Redesigning a minibinder against a DUF4145 protein

The target is a DUF4145 domain-containing protein from Pseudomonadota: MLLDIPGKTHFDACIHLREASALYFADPGAAMNCARAAIEVVVTDLGVKRFSVVNGKRKPTNLHQRILALTTKYKEVVDLLLAIKCLGNAGSHDGKTPDSGDLRVTFNLLEHVLSEIYEAKPTTVNVIAKKVNKKKGPLK

The starting binder has 77 residues: HNYYRIDKIMGNVRFIGVIEKDGEEYVVFKVKTKKGTRTVEIPAMLANAILKLASKNEEKFKKLFRELIDNQLRKLQ

Here is the predicted structure of the unmutated complex.
Amino acid sequence: MLLDIPGKTHFDACIHLREASALYFADPGAAMNCARAAIEVVVTDLGVKRFSVVNGKRKPTNLHQRILALTTKYKEVVDLLLAIKCLGNAGSHDGKTPDSGDLRVTFNLLEHVLSEIYEAKPTTVNVIAKKVNKKKGPLK
Amino acid sequence: HNYYRIDKIMGNVRFIGVIEKDGEEYVVFKVKTKKGTRTVEIPAMLANAILKLASKNEEKFKKLFRELIDNQLRKLQ
């Protein structure tokens, strides 16, 4: 395992992170996708729904909006999760697939994020999901 | 954003300025390496998120920021 995963981390997120660790050197792009899947599970575990109702029908809510819907007590975690997502979008210049260095940064950031969520007692259990089907401010 | 704190904390990294490329902001640092001084650009969103850790957990900030700098240096080669 290429990062320390807190023991209270949701089981499905741990599976995704184990898969990401297995792909680390062979296929960093695929590993980054597994890391993103782990983030999706964590955000759901914190109470943010995967779907929203738009005009009476269920639509998947994108990860960016779901991260922004985390409560204000998770503000620092929101910023870190958005930064990780930004790394997964192939960085700054040419849309190039993330490499093992980008994944290493991601794992180090995720280690901190998971520690804040699953080792920071008891605040993790008080998460209240916010509406995720629209945004009030500009995306930074 | 007080990027000048990084110079005091990291020792071999100096904040130079902020630039914009394709609508995205980057924070620019000079980094002293064994092969000389290099200039690295870090997405501002990422730098800002990590910098917030400096007041809460300086050791974790140093680790994360060093990893980020090393990753950018590796890409310059």
């Amino acid at each position: 395992m290429l990062l320390d995963i807190p023991g209270k981390t949701h089981f499905d997120a741990c599976i995704h992170l184990r898969e990401a660790s297995a792909l680390y050197f062979a296929d960093p792009g695929a590993a980054m996708n597994c890391a993103r899947a782990a983030i999706e599970v964590v955000v759901t575990d914190l109470g943010v729904k995967r779907f929203s109702v738009v005009n009476g029908k269920r639509k998947p809510t994108n990860l960016h909006q779901r991260i922004l819907a985390l409560t204000t007590k998770y503000k620092e975690v929101v910023d870190l999760l958005l930064a990780i997502k930004c790394l997964g979008n192939a960085g700054s210049h040419d849309g190039k697939t993330p490499d093992s260095g980008d994944l290493r940064v991601t794992f180090n950031l995720l280690e901190h994020v998971l520690s804040e969520i699953y080792e920071a007692k008891p605040t993790t259990v008080n998460v209240i999901a916010k509406k995720v089907n629209k945004k009030k401010g500009p995306l930074k | 954003h007080n990027y000048y704190r990084i110079d005091k904390i990291m020792g071999n990294v100096r904040f130079i300025g902020v630039i914009e490329k394709d609508g995205e902001e980057y924070v620019v640092f000079k980094v002293k390496t064994k092969k000389g001084t290099r200039t690295v650009e870090i997405p501002a969103m990422l730098a800002n998120a990590i910098l917030k850790l400096a007041s809460k957990n300086e050791e974790k900030f140093k680790k994360l920021f060093r990893e980020l700098i090393d990753n950018q240096l590796r890409k310059l080669q």

The binder's second and third helices face a mostly helical site on the target, spanning E76 to L87 and D99 to H112. All structures and binding changes here are computed, with nothing measured in a lab. Each round changes the current lead, initially the starting binder, and is compared with it.

Round 1. Binder M45, in helix 2, rests on target L82, and binder L64, in helix 3, lies against target N108 and L109. What follows from M45Q with L64E?

Prediction: The variant is predicted to bind far worse, with no reliable docked position. Both replacements put polar groups against target leucines, though their effects cannot be separated.

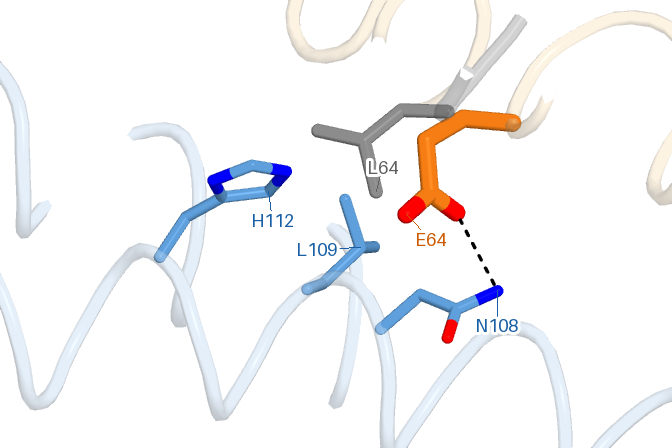
L64E beside target N108, L109 and H112, with the old side chain gray, the new one orange and target residues blue. Here and below, any dashes link polar atoms that lie close in one sampled model; only those that persist from model to model count as bonds in the text.

Round 2. Binder N48, in helix 2, has no lasting contact with the target. What does N48K do?

Prediction: Predicted affinity holds level. The lysine also stays clear of the target. A hydrogen bond appears between binder K60 and target H112, without evident benefit.

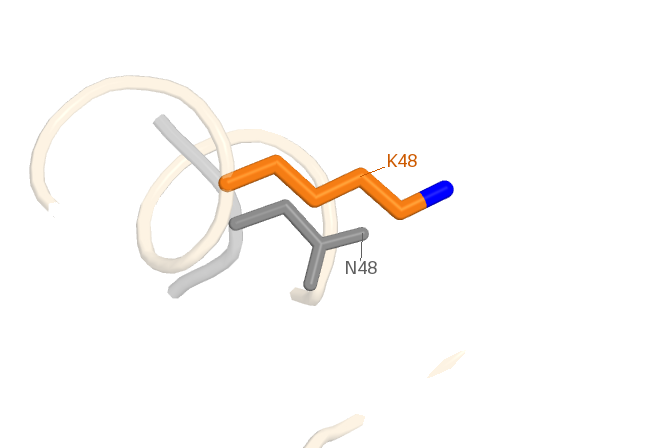
N48K, with no target residue near enough to draw.

Round 3. Binder Y26, in strand 2, also lacks a steady target contact. Does losing its hydroxyl through Y26F matter?

Prediction: The variant is predicted to bind about as well. Phenylalanine makes no steady contact either, so the hydroxyl seems dispensable.

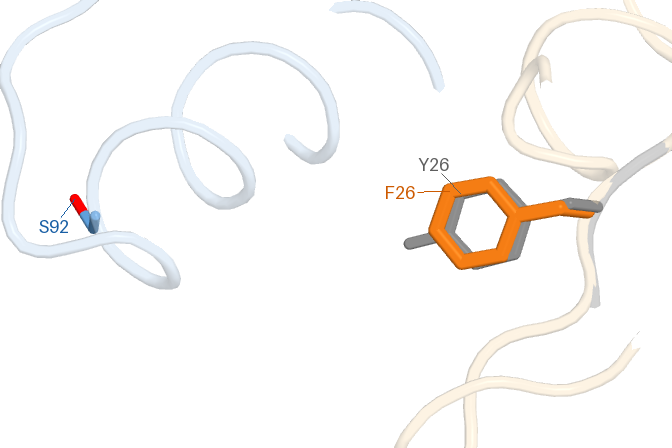
Y26F near target S92.

Round 4. Binder A49, in helix 2, sits against target D79 and L80. How does A49E fare?

Prediction: Predicted affinity falls sharply, and the binder cannot be placed with confidence. Glutamate probably crowds a tight spot while bringing negative charge up to D79.

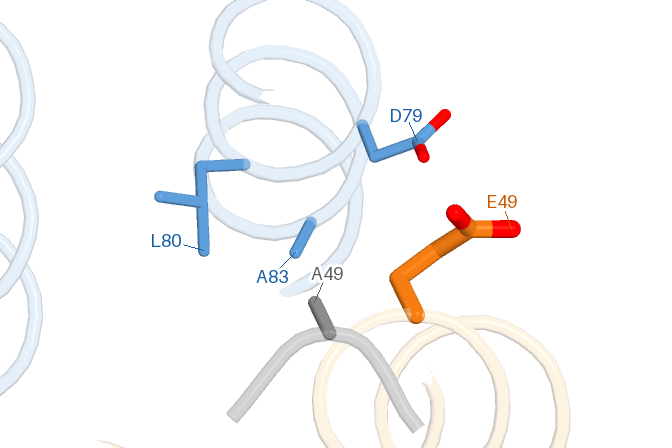
A49E with target D79, L80 and A83.

Round 5. What if Y26, the binder's strand residue with no steady contact, gives up its ring through Y26L?

Prediction: The two designs come out about even in the prediction. Leucine grazes target H93, and binder E24 now touches and hydrogen bonds to that histidine. These loop contacts apparently add little.

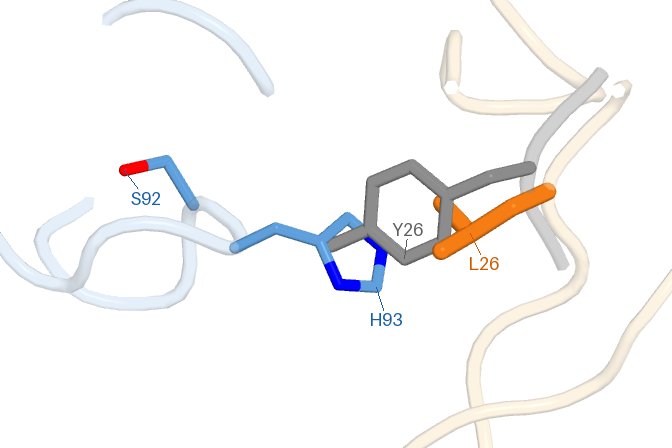
Y26L near target S92 and H93.

Round 6. Binder A49 meets target D79 and L80, while binder N71, in helix 3, touches target G101 and V105 and hydrogen bonds to D102. What comes of A49R with N71Y?

Prediction: The pair comes out far behind in the prediction, with no dependable binding mode. Either larger side chain could hold the helices off the target.

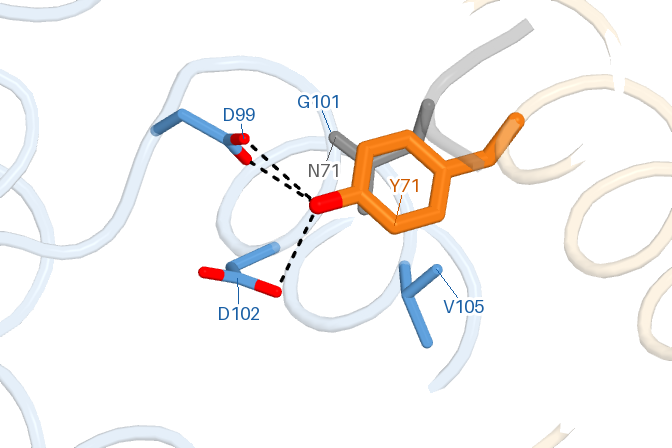
N71Y with target D99, G101, D102 and V105.

Round 7. Binder L46, in helix 2, nestles against target A83 and L87, while binder Y26 has no regular partner. How do Y26N and L46Y fare together?

Prediction: Predicted binding is much weaker, and the docking becomes uncertain. Since position 26 tolerated other replacements, a tyrosine too bulky for the nonpolar patch at 46 is the likelier cause, though it is not tested alone.

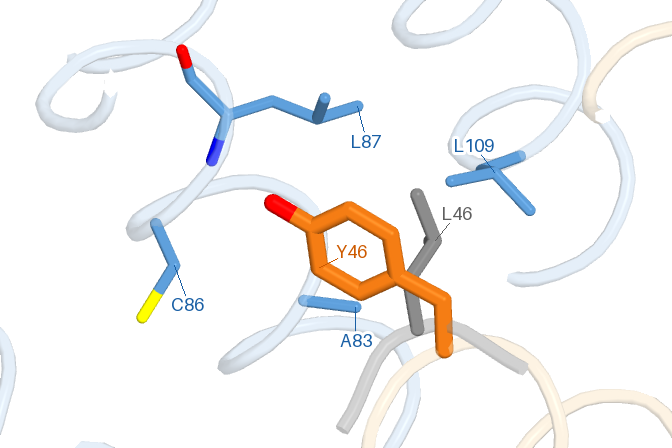
L46Y with target A83, C86, L87 and L109.

Round 8. Binder A49 lies against target L80 and the acidic D79. What does A49R do by itself?

Prediction: It is predicted to bind far worse, without a trustworthy docked structure. Both charges have now lost heavily here, suggesting that the position lacks room for a long side chain.

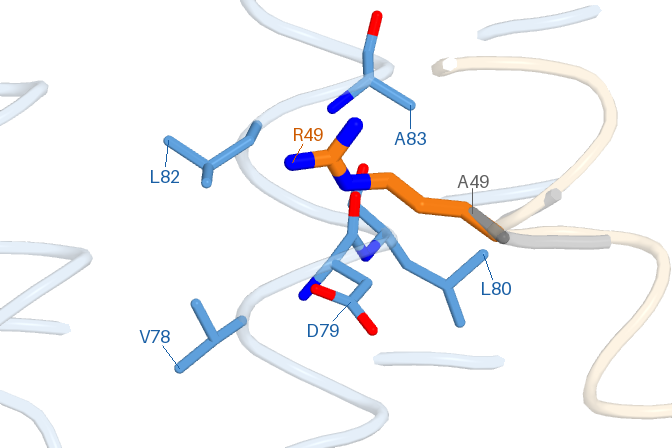
A49R laid onto the earlier design's pose, with target V78, D79, L80, L82 and A83.

Round 9. Binder N71 hydrogen bonds to target D102 and lies against G101 and V105. What is the effect of N71H?

Prediction: Predicted affinity falls, and the binder's placement is unsure. Histidine can donate a hydrogen bond, but its ring may not fit where the compact amide does.

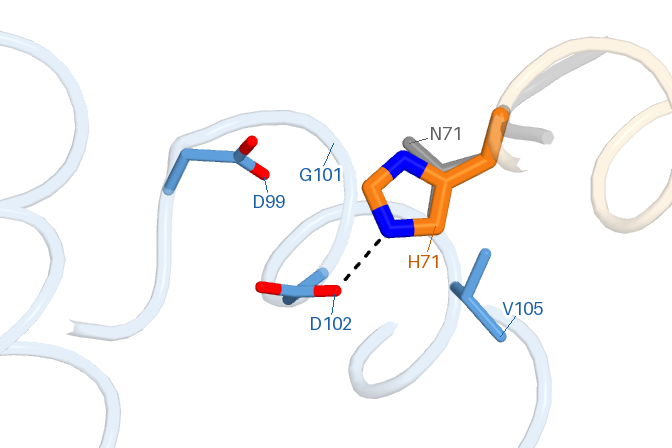
N71H with target D99, G101, D102 and V105.

Round 10. Binder L53, in helix 2, leans on target H112. How does L53F compare?

Prediction: It comes out behind in the prediction, with no well-defined complex. A rigid ring may suit this spot less well than leucine does.

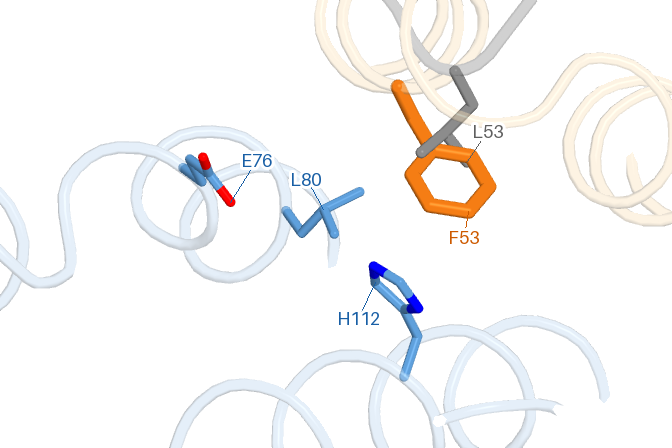
L53F with target E76, L80 and H112.

Round 11. In the binder's helix 3, L64 covers target N108 and L109, and K75 forms a salt bridge with target D102. What happens with L64Y and K75N?

Prediction: Predicted affinity drops steeply, and no convincing docking emerges. Removing the salt bridge could be responsible, as could burying tyrosine's hydroxyl.

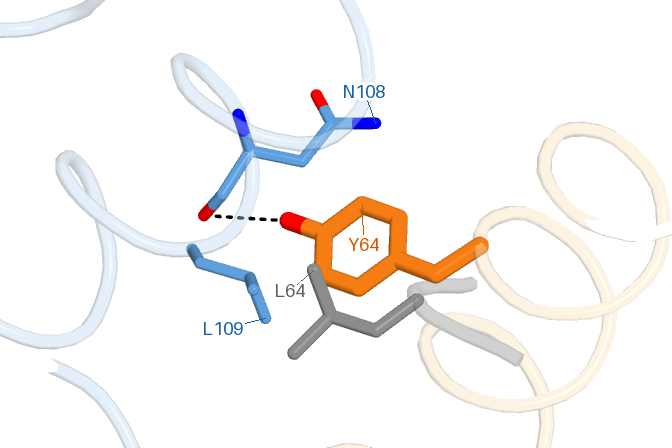
L64Y with target N108 and L109.

Round 12. Binder L64 presses on target N108 and L109. What about L64N alone?

Prediction: The variant is predicted to bind much worse and has no settled position on the target. Asparagine is close to leucine in size, so the loss of nonpolar surface against L109 is the probable cause.

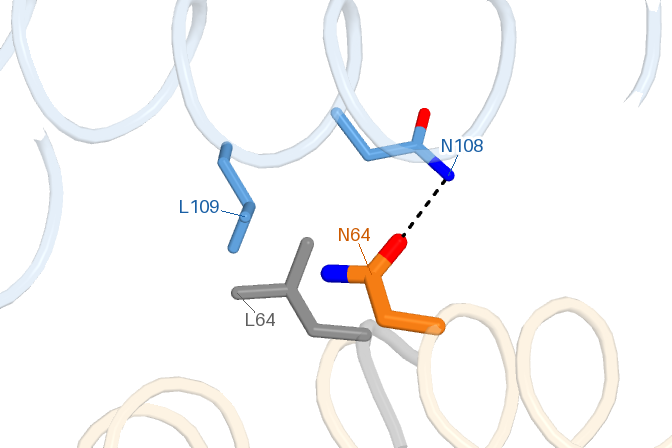
L64N with target N108 and L109.

Round 13. Binder L53 contacts target H112, and binder K63, in helix 3, just brushes target N108. What do L53Q and K63R bring?

Prediction: The pair is predicted to bind worse. Q53 touches target L80 and H112 and hydrogen bonds to the latter, as does binder K60, while R63 still only skims N108. These added contacts do not explain the decline.

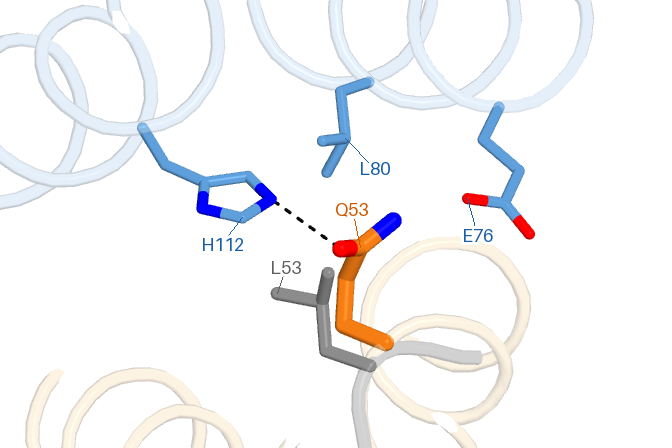
L53Q with target E76, L80 and H112.

Round 14. Binder E67, in helix 3, makes a salt bridge with target R104. What does E67L do?

Prediction: Predicted affinity rises, and this variant becomes the current lead. Leucine lies against target R104 and N108. An exposed salt bridge competes with water, so covering these side chains with a nonpolar group may be worth more.

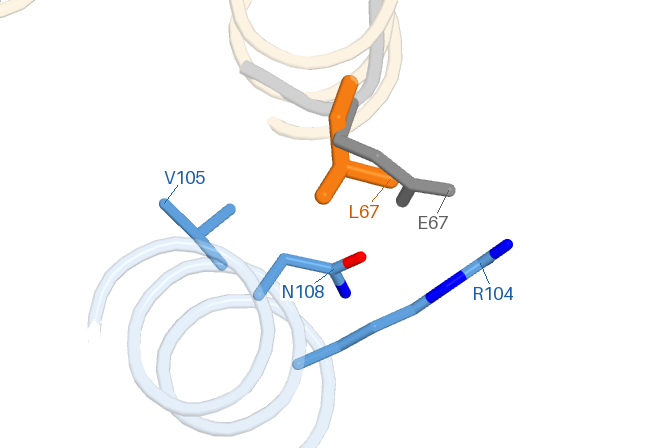
E67L with target R104, V105 and N108.

Round 15. Binder H1, at the chain's start, has no steady target contact, and binder L68, in helix 3, rests on target V105. What follows from H1S with L68V?

Prediction: The pair comes out ahead in the prediction, and both replacements join the current lead. S1 stays off the target, and V68 only grazes V105. The contacts offer no explanation, and neither replacement can be credited alone.

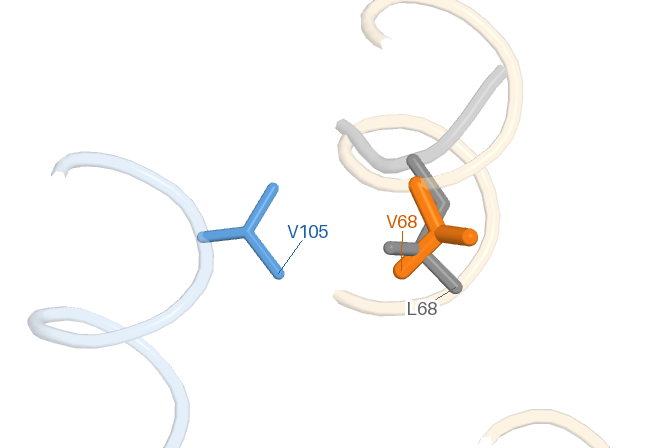
L68V beside target V105.

Round 16. Binder L67 now lies against target R104 and N108. How does L67K fare?

Prediction: It is predicted to bind far worse. Lysine touches N108 and hydrogen bonds to it, but the R104 contact is gone. Repulsion between the two positive charges is a plausible reason.

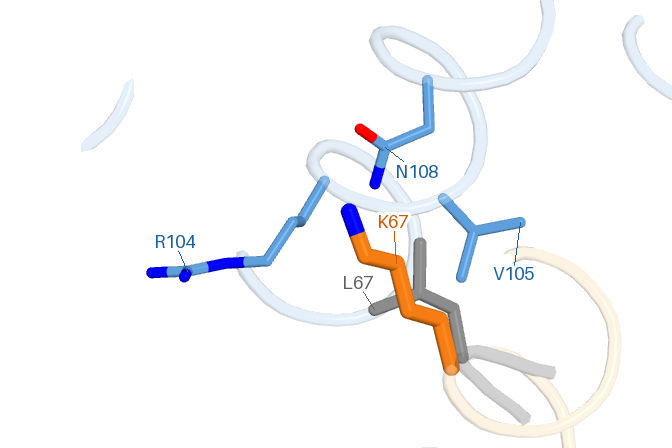
L67K with target R104, V105 and N108.

Round 17. Binder N71 still meets target G101, D102 and V105. What does N71Y do on its own?

Prediction: Predicted affinity falls a long way, and the complex cannot be modelled reliably. As with histidine, a ring probably leaves too little room for a close approach to G101 and a hydrogen bond to D102.

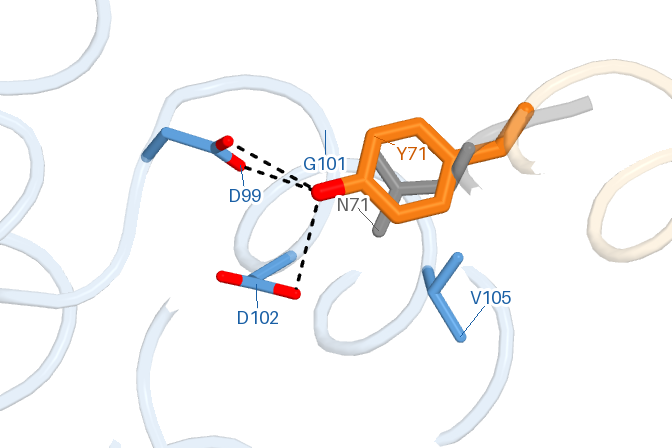
N71Y with target D99, G101, D102 and V105.

Round 18. Binder L64 remains against target N108 and L109. What is the effect of L64F?

Prediction: The variant is predicted to bind better and becomes the current lead. Phenylalanine keeps both contacts and reaches target H112, which gains a hydrogen bond from binder K60 and loses touch with binder L53. The ring likely extends the nonpolar cover without the polar group that glutamate, asparagine and tyrosine each brought.

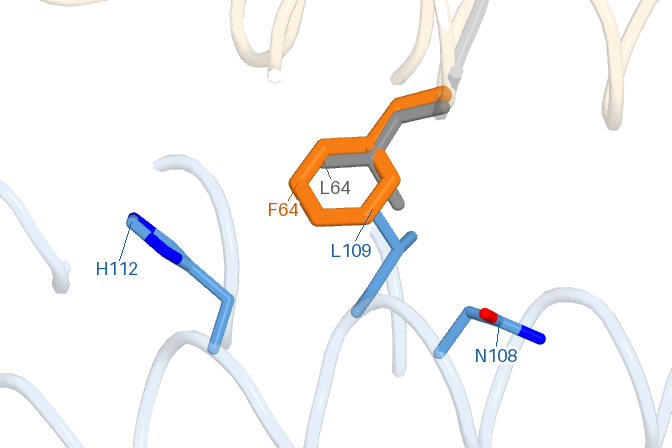
L64F with target N108, L109 and H112.

Round 19. In the current lead, binder L67 rests on target N108. What does L67F do?

Prediction: It comes out far behind in the prediction. Phenylalanine still meets N108, but binder K63 loses its hydrogen bond to that residue, while binder K56 gains contact with target E76. The ring may crowd the surroundings of N108.

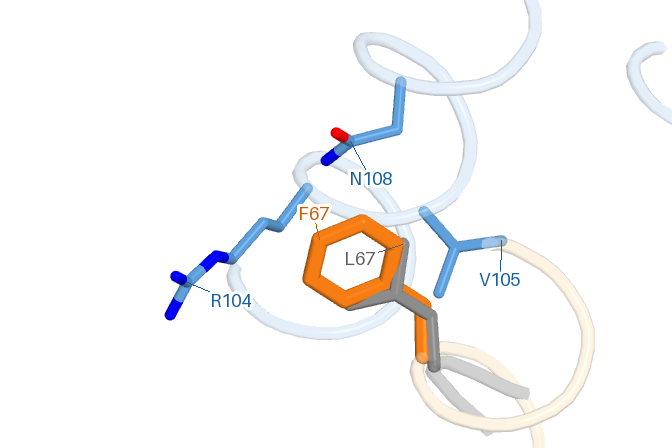
L67F with target R104, V105 and N108.

The best design carries H1S, L64F, E67L and L68V. It has a confidently modelled interface and is predicted to bind far better than the starting binder: SNYYRIDKIMGNVRFIGVIEKDGEEYVVFKVKTKKGTRTVEIPAMLANAILKLASKNEEKFKKFFRLVIDNQLRKLQ

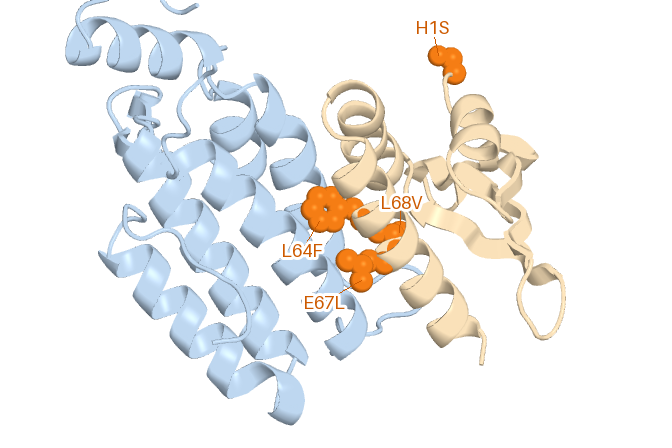
The final complex, with the target pale blue, the binder pale orange and the changed side chains as orange spheres.

The predictions favor a nonpolar core with closely fitted side chains. On binder helix 2, that means alanine at 49 against target D79 and L80, with M45 and L46 covering target L82, A83 and L87, although those two were only changed in pairs. Leucine is preferred to phenylalanine at 53. On helix 3, the preferences are phenylalanine at 64 against target N108, L109 and H112, leucine at 67 beside N108, and asparagine at 71 for its hydrogen bond to D102.

Around this core, binder K52, R74 and K75 pair with target D79, D99 and D102, and binder K60 and K63 hydrogen bond to target H112 and N108, though none of these binder residues was tested alone. Positions 26 and 48 appear tolerant. The predictions argue against long charged side chains at 49, polar ones at 64, lysine or phenylalanine at 67, and rings at 71.